# Reading a nanobody interface one mutant at a time

The target was a zinc-finger domain-containing protein from Alphaproteobacteria, possibly just one domain of it: MPAMEQHLRAHLTTCLACFAASRQLSTARVATLAAGDWRFFDRVGAGASFTVRKYDEVMGWFSANWPEGAEWPAGVPRPDTPTLAPEMADENENPAAKNLSDEVAA

The starting binder was a nanobody (VHH): QLQLVESGGGLVQAGGSLRLSCTASGSAYTMGWFRQGPGKEREFVAVIDLISGKKYYVDSVKGRFTISRDNAKNTLYLQMNSLKSEDTAVYYCAALVYARGLYNLYWGKGTRVTVSS

Modelled complex:
Amino acid sequence: MPAMEQHLRAHLTTCLACFAASRQLSTARVATLAAGDWRFFDRVGAGASFTVRKYDEVMGWFSANWPEGAEWPAGVPRPDTPTLAPEMADENENPAAKNLSDEVAA
Amino acid sequence: QLQLVESGGGLVQAGGSLRLSCTASGSAYTMGWFRQGPGKEREFVAVIDLISGKKYYVDSVKGRFTISRDNAKNTLYLQMNSLKSEDTAVYYCAALVYARGLYNLYWGKGTRVTVSS
Repeated sequence: MPAMEQHLRAHLTTCLACFAASRQLSTARVATLAAGDWRFFDRVGAGASFTVRKYDEVMGWFSANWPEGAEWPAGVPRPDTPTLAPEMADENENPAAKNLSDEVAA
Repeated sequence: QLQLVESGGGLVQAGGSLRLSCTASGSAYTMGWFRQGPGKEREFVAVIDLISGKKYYVDSVKGRFTISRDNAKNTLYLQMNSLKSEDTAVYYCAALVYARGLYNLYWGKGTRVTVSS
């Protein structure tokens, strides 16, 4: 039975593989950049748990720093990393719809 | 030592089809196909997560390319249909392998796909 954690790990390792390949970086370098910890993915591979908050942080980093012009892997939820720009917040005609439903799989 | 062996590349007319194969031994969390066109950086094409079985594609190939795995042979396939000149590239099989406490990305030698008009 696939647990939610296995799905989240699949998203993380897919982004790791795609980003590292695109930028020709080591997995440790990507871990340092995306998670602030060169061992992050190694620990996940060893069975270490991670919080949903940490998952959101790492996925948010991938989304915000994805190589310009490179395509995001379709089917991996891409977080809309909210900008902190106050001006964008003032134009919220549809403020809540983007972040909530797109990442919920049935 | 993990080895990835690709095959199936070649010359094909636009609109045609090819099937790439990649045989790997050992455990991997993720396997996939990447490509590098002339003067371009290596880019993701399709990936399968071997834990969950989920498949991911770049949008430019979705609906035309299909990644699949033959569980009996540990062979990864990429079925490429409706080929366009923009698909011309060296295609690499890659595997993200967890071993000895570390993730490592392994690459095949690549197989060249040329799409002519």

The site was mostly helical. It included a stretch of the target from Q6 to A21, further helical residues at T27 and between F41 and A46, and a loop from E71 to V76. Numbering runs sequentially along each chain and follows no antibody scheme. CDR1, CDR2 and CDR3 are the binder's three variable loops.

All structures and binding outcomes here were computed, and none was measured. Each mutant was made from the running best and compared with it. At first that was the starting nanobody, which the model could not place reliably on the target.

## 1. Position 98

The mutation was Y to T at position 98, in CDR3, where the tyrosine had no dependable contacts to inspect. Predicted affinity was about the same, and the starting design remained the running best. The mutant could not be placed either, so the comparison said little about this side chain.

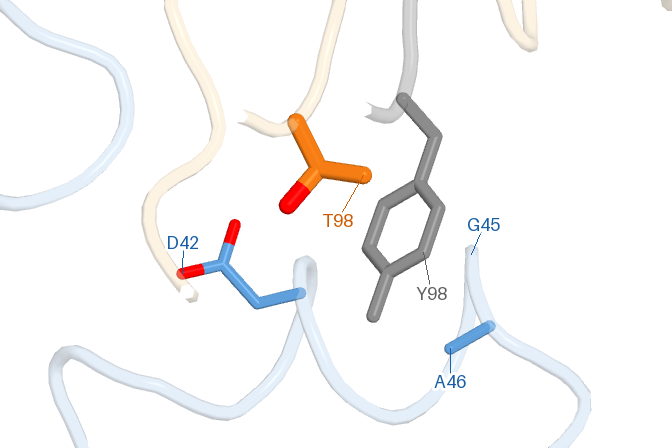
Y to T at binder position 98, with the old side chain gray, the new one orange, and target D42, G45 and A46 blue. In every panel, a dashed line is a polar contact in that particular model; only those that persist from model to model count as bonds in the text.

## 2. Position 103

Further along CDR3 came Y to F at position 103, again with no known contacts for the tyrosine. This mutant was predicted to bind far better and became the running best.

A well-defined complex appeared. Binder F103 lay against target L16, T27, F41 and G45, while its backbone hydrogen-bonded to T27 and D42. The mutation removed only a hydroxyl, which suggests that this largely nonpolar pocket accommodated the ring more easily without an extra group at its tip.

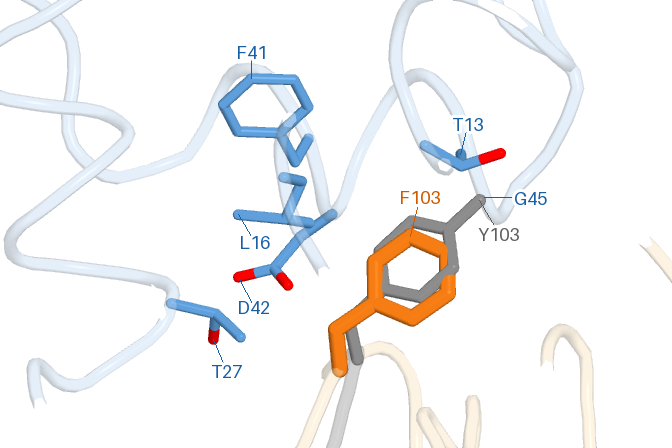
Y to F at position 103, with target L16, T27, F41, D42 and G45.

## 3. Positions 49 and 56

This mutant combined D to V at position 49, in CDR2, with Y to E at position 56, at that loop's far edge. Binder D49 had touched target A10, and Y56 had rested on target T14, G75 and V76.

The predicted effect was strongly negative, and neither mutation was kept. The model no longer settled on a binding orientation. Replacing a ring with a charge against an uncharged surface could have been costly, but so could losing the aspartate, and the two effects were not separated.

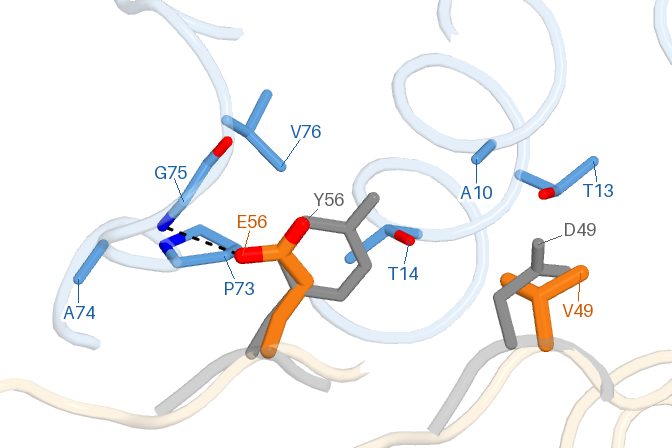
D to V at position 49 and Y to E at position 56, with target A10, T14, G75 and V76.

## 4. Position 98

Next was Y to S at position 98. In the running best, the tyrosine lay across target D42, G45 and A46 and hydrogen-bonded to the backbones of D42 and A46. By the model, the mutant was far less likely to bind, and it was dropped. No reliable complex remained. Serine retains a hydroxyl, but it probably lacked the reach and broad surface that the ring supplied.

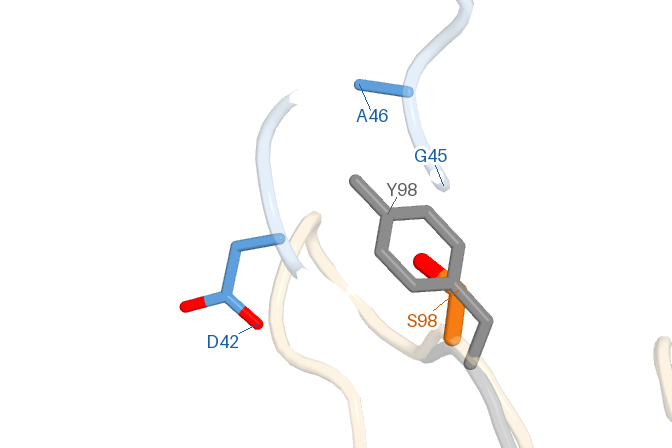
Y to S at position 98, with target D42, G45 and A46.

## 5. Position 96

Near the start of CDR3, L to Y at position 96 replaced a side chain that sat against target L16 and A17. Predicted affinity was much lower, so leucine stayed. The mutant's placement was uncertain, leaving no contacts to read. A larger, rigid ring with a polar tip may have fitted poorly against this nonpolar patch of helix.

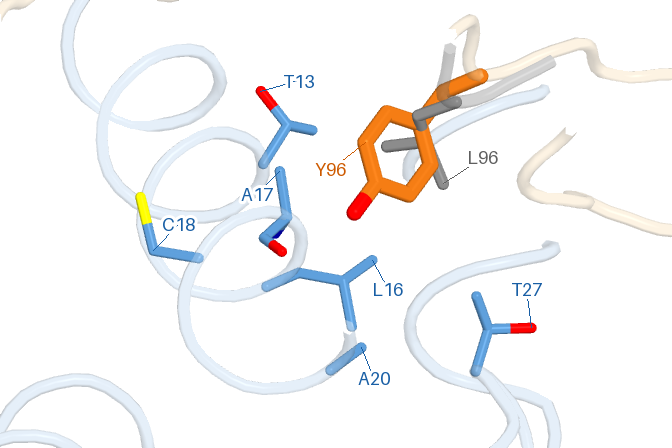
L to Y at position 96, with target T13, L16, A17 and A20.

## 6. Positions 29 and 102

Y to N at position 29, in CDR1, was paired with L to I at position 102, in CDR3. The tyrosine had touched target T13, and the leucine target D42.

Predicted binding was essentially unchanged, and the running best stood. Binder N29 made no consistent contact, while I102 only grazed target D42. Neither original contact seemed essential, although opposing effects could have cancelled.

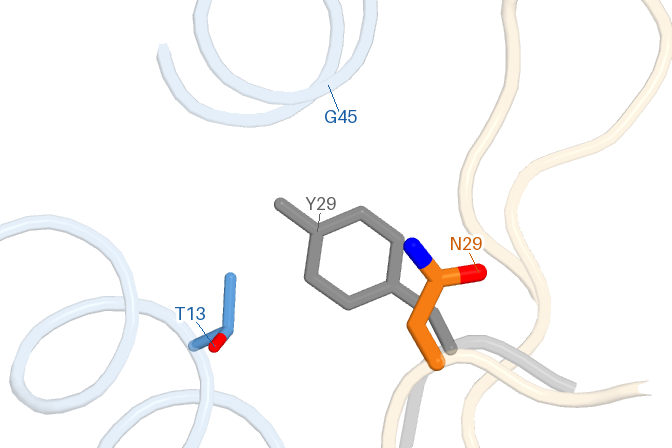
Y to N at position 29, with target T13 and G45.

## 7. Position 98

With Y to I at position 98, a branched hydrocarbon replaced the ring that covered target D42, G45 and A46. The mutant was predicted to bind worse and was set aside.

Binder I98 reached only target G45, and the tyrosine's hydrogen bonds were gone. Elsewhere, binder Y29 gained contact with target G45, and binder L96 lost target A17. Nonpolar bulk apparently preserved the complex better than serine had, but could not replace tyrosine's shape and hydroxyl.

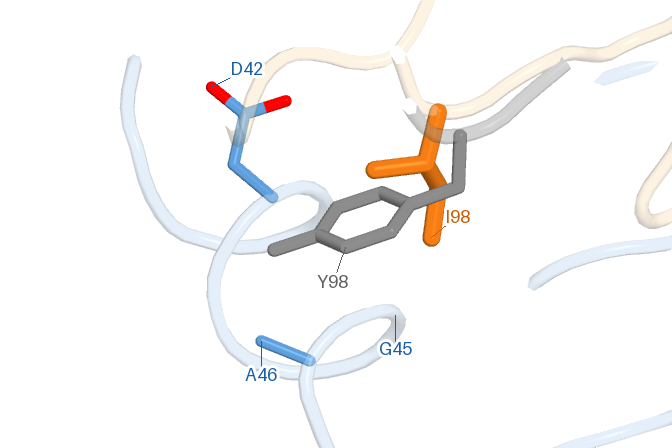
Y to I at position 98, with target D42, G45 and A46.

## 8. Positions 56 and 96

Here Y to M at position 56 accompanied L to W at position 96. The tyrosine had contacted target T14, G75 and V76, and the leucine target L16 and A17.

Together they were expected to hurt badly, and both were discarded. The model found no convincing arrangement of the two proteins. Crowding by tryptophan would agree with the earlier tyrosine result at position 96, though losing the ring at position 56 may also have mattered.

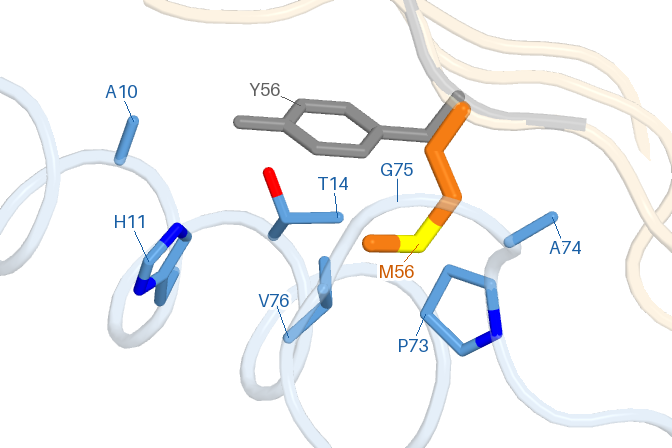
Y to M at position 56, laid onto the earlier design's pose, with target T14, G75 and V76.

## 9. Position 96

L to K at position 96 put a flexible, charged side chain where leucine had met target L16 and A17. This mutant was predicted to bind far worse and was not kept. It had no trustworthy placement. Lysine's charge would probably have lost contact with water without gaining a partner on this nonpolar surface.

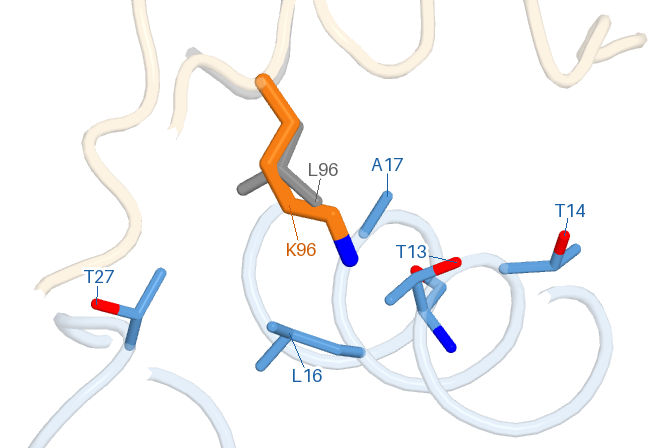
L to K at position 96, laid onto the earlier design's pose, with target T13, L16 and A17.

## 10. Position 47

At the entrance to CDR2, V to K at position 47 changed a residue that only brushed target T14 and C18. Predicted affinity was far lower, and valine was retained. The complex became too uncertain to interpret. A lightly contacting residue can still occupy a tight space, and this one may have had no room for a long, charged chain.

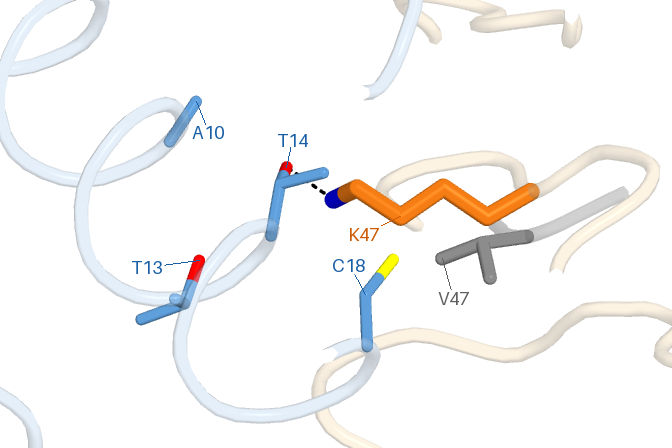
V to K at position 47, with target A10, T13, T14 and C18.

## 11. Position 29

The single mutation Y to T at position 29 removed the CDR1 ring that leaned on target T13. The predicted effect was neutral, leaving the running best in place. Like asparagine before it, threonine made no lasting contact with the target, suggesting that the ring contributed little in this background.

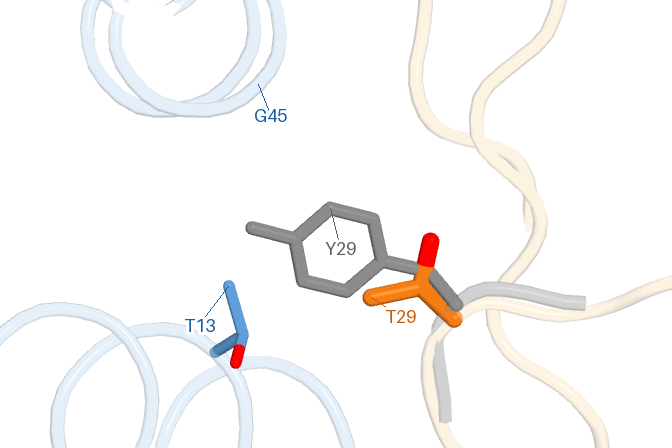
Y to T at position 29, with target T13 and G45.

## 12. Positions 56 and 103

This mutant carried Y to I at position 56 and F to Q at position 103. The tyrosine had met target T14, G75 and V76, while the phenylalanine had occupied the pocket of target L16, T27, F41 and G45. By the model, binding was less likely, and neither mutation was carried forward.

Binder I56 touched target T14, P73 and V76. Binder Q103 kept the backbone hydrogen bonds and added a bond to the backbone of target F41, but the ring's packing was lost. Binder Y98 lost its hold on target D42, and binder L96 left target A17, while binder F34 picked up A17 and binder Y29 reached target G45. Poorer packing around CDR3 was a plausible cause, though either mutation could have contributed.

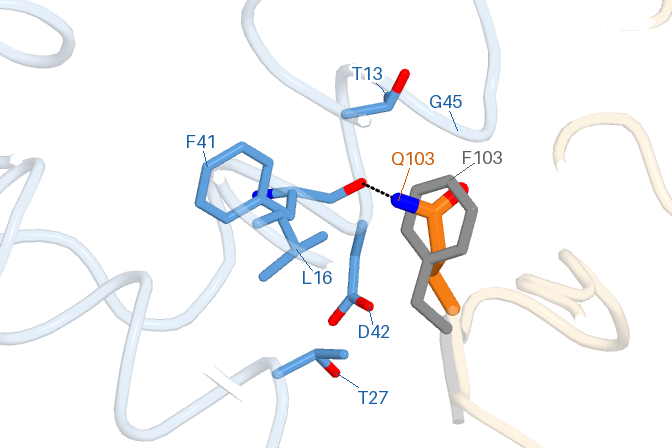
F to Q at position 103, with target L16, T27, F41, D42 and G45.

## 13. Position 102

L to E at position 102 introduced an acid where leucine had rested against target D42. The predicted effect was positive, and the mutant became the running best, carrying E102 and F103.

Binder E102 sat close to target D42, pairing two negative charges that would normally repel. The contacts did not explain the gain.

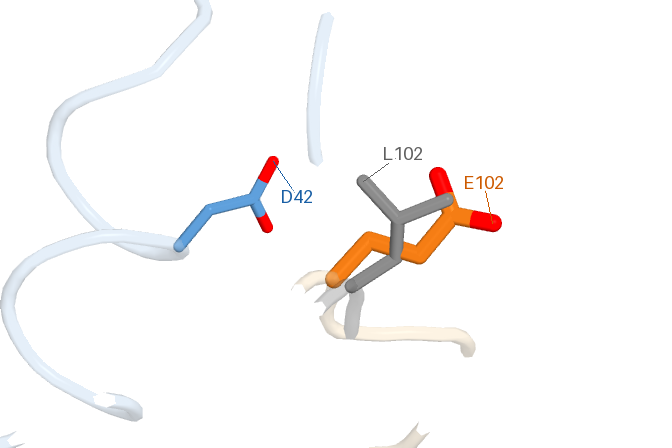
L to E at position 102, with target D42.

## 14. Position 103

F to Y at position 103 restored the starting residue. The phenylalanine had been touching target T13, L16, T27, F41 and G45. Predicted affinity was much lower, so F103 stayed.

Tyrosine kept the backbone hydrogen bonds and most of the packing, but neither it nor binder Y29 touched target T13. Such modest changes hardly accounted for so large an effect. The result did agree with mutant 2, again suggesting that a hydroxyl on this ring was poorly accommodated.

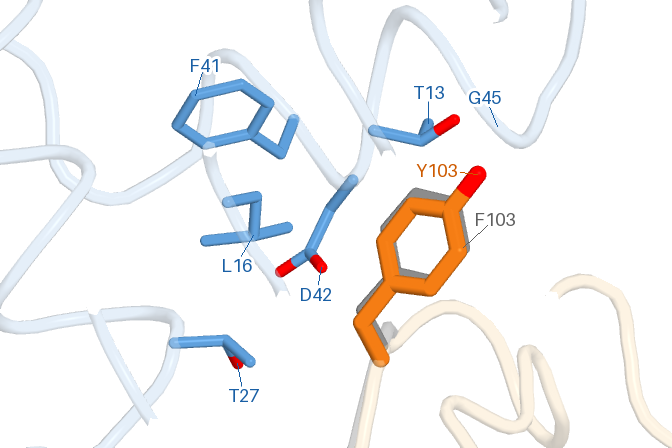
F to Y at position 103, with target T13, L16, T27, F41 and G45.

## 15. Position 29

In CDR1, Y to L at position 29 exchanged the ring on target T13 for a branched nonpolar chain. The mutation was expected to hurt greatly and was rejected.

Binder L29 had no stable contact, and binder E102 was no longer near target D42. Asparagine and threonine had also lost the T13 contact without penalty, albeit before E102 was present, so the contacts left this result unexplained.

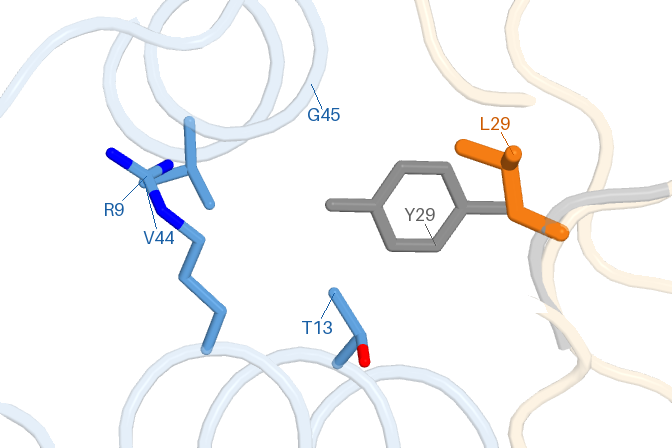
Y to L at position 29, with target R9, T13, V44 and G45.

## 16. Positions 54 and 56

Around CDR2, K to D at position 54 came with Y to F at position 56. The lysine had lain against target H7, and the tyrosine against target T14, G75 and V76. The pair was predicted to bind better, and both mutations joined the running best.

Binder D54 hydrogen-bonded to target H7 and touched H7 and A10. Binder F56 kept the tyrosine's partners and added target A10 and H11. Hydrogen bonds from binder S60 to target E71 and from binder Y98 to target A46 disappeared, as did the close approach of binder E102 to target D42.

Aspartate can accept a hydrogen bond from histidine, and a ring without a hydroxyl may have settled closer to the helix. Neither mutation was tested alone, so the credit belongs to the pair.

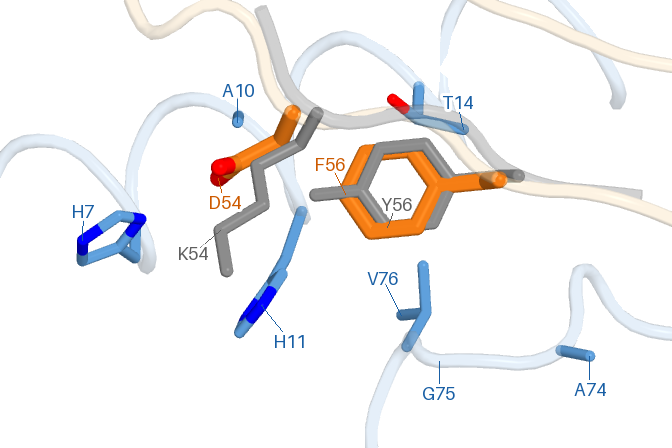
K to D at position 54 and Y to F at position 56, with target H7, A10, H11, T14, G75 and V76.

## 17. Position 103

F to N at position 103 placed a small amide where the ring had met target L16, T27, F41 and G45. Predicted affinity barely moved, and the running best kept phenylalanine.

Binder N103 touched target F41 and D42, hydrogen-bonded to the F41 backbone, and used its own backbone to bond with T27 and D42. Target T13 gained a hydrogen bond from binder T30 and contact with binder L96. Meanwhile, binder Y98 lost its bond to target D42, and binder L105 left target A20 and A21. New polar contacts may have offset the lost packing, so a ring was apparently not required here.

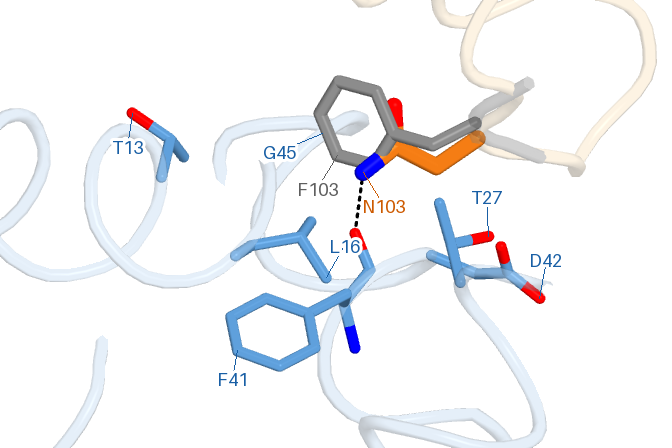
F to N at position 103, with target T13, L16, T27, F41 and D42.

## 18. Positions 56 and 103

F to H at position 56 was combined with F to V at position 103. The first ring had spanned target A10, H11, T14, G75 and V76, and the second had filled the pocket beside target L16 and F41. The mutant was predicted to bind worse and was not adopted.

Binder H56 gained a hydrogen bond to the backbone of target A74 but lost A10 and H11. Binder V103 made backbone bonds to target T27 and D42, yet packed only against F41. Binder Y98 lost target D42, while binder L96 gained target T13. Reduced packing at either mutated position could have caused the decline.

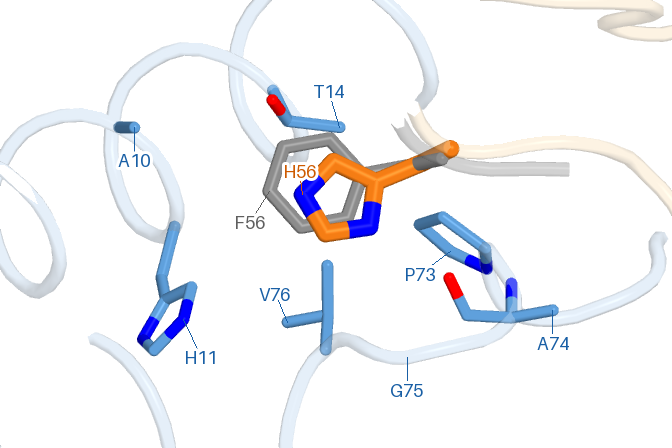
F to H at position 56, with target A10, H11, T14, A74, G75 and V76.

## The resulting design

Mutant 16 was the best overall: QLQLVESGGGLVQAGGSLRLSCTASGSAYTMGWFRQGPGKEREFVAVIDLISGDKFYVDSVKGRFTISRDNAKNTLYLQMNSLKSEDTAVYYCAALVYARGEFNLYWGKGTRVTVSS

It differed from the start by K to D at position 54, Y to F at position 56, L to E at position 102 and Y to F at position 103. It was predicted to bind far better than the starting nanobody, and its interface was modelled with confidence.

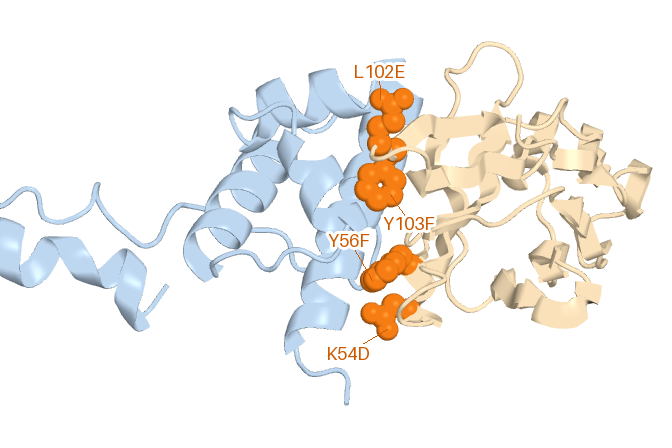
The whole final complex, with the target pale blue, the binder pale orange and the side chains that differ from the start as orange spheres.

## What this target wants from a binder

In CDR3, the predictions favored leucine at position 96 against target L16 and A17, and tyrosine at position 98 across target D42, G45 and A46. Position 103 suited phenylalanine beside target L16 and F41, although a hydrogen-bonding asparagine did about as well. Glutamate was preferred to leucine at position 102 for unclear reasons.

Around CDR2, they favored the pairing of aspartate at position 54, facing target H7, with phenylalanine at position 56, bridging the helix and the target loop. Binder F34, F44, L105 and W107 added nonpolar contacts around target C18, A20 and A21, but were never varied.

The predictions argued against tyrosine at position 103, bulky or charged residues at 96, smaller residues at 98, lysine at 47, and valine at 49 combined with glutamate at 56. Position 29 tolerated small polar side chains, whereas leucine there was expected to hurt greatly.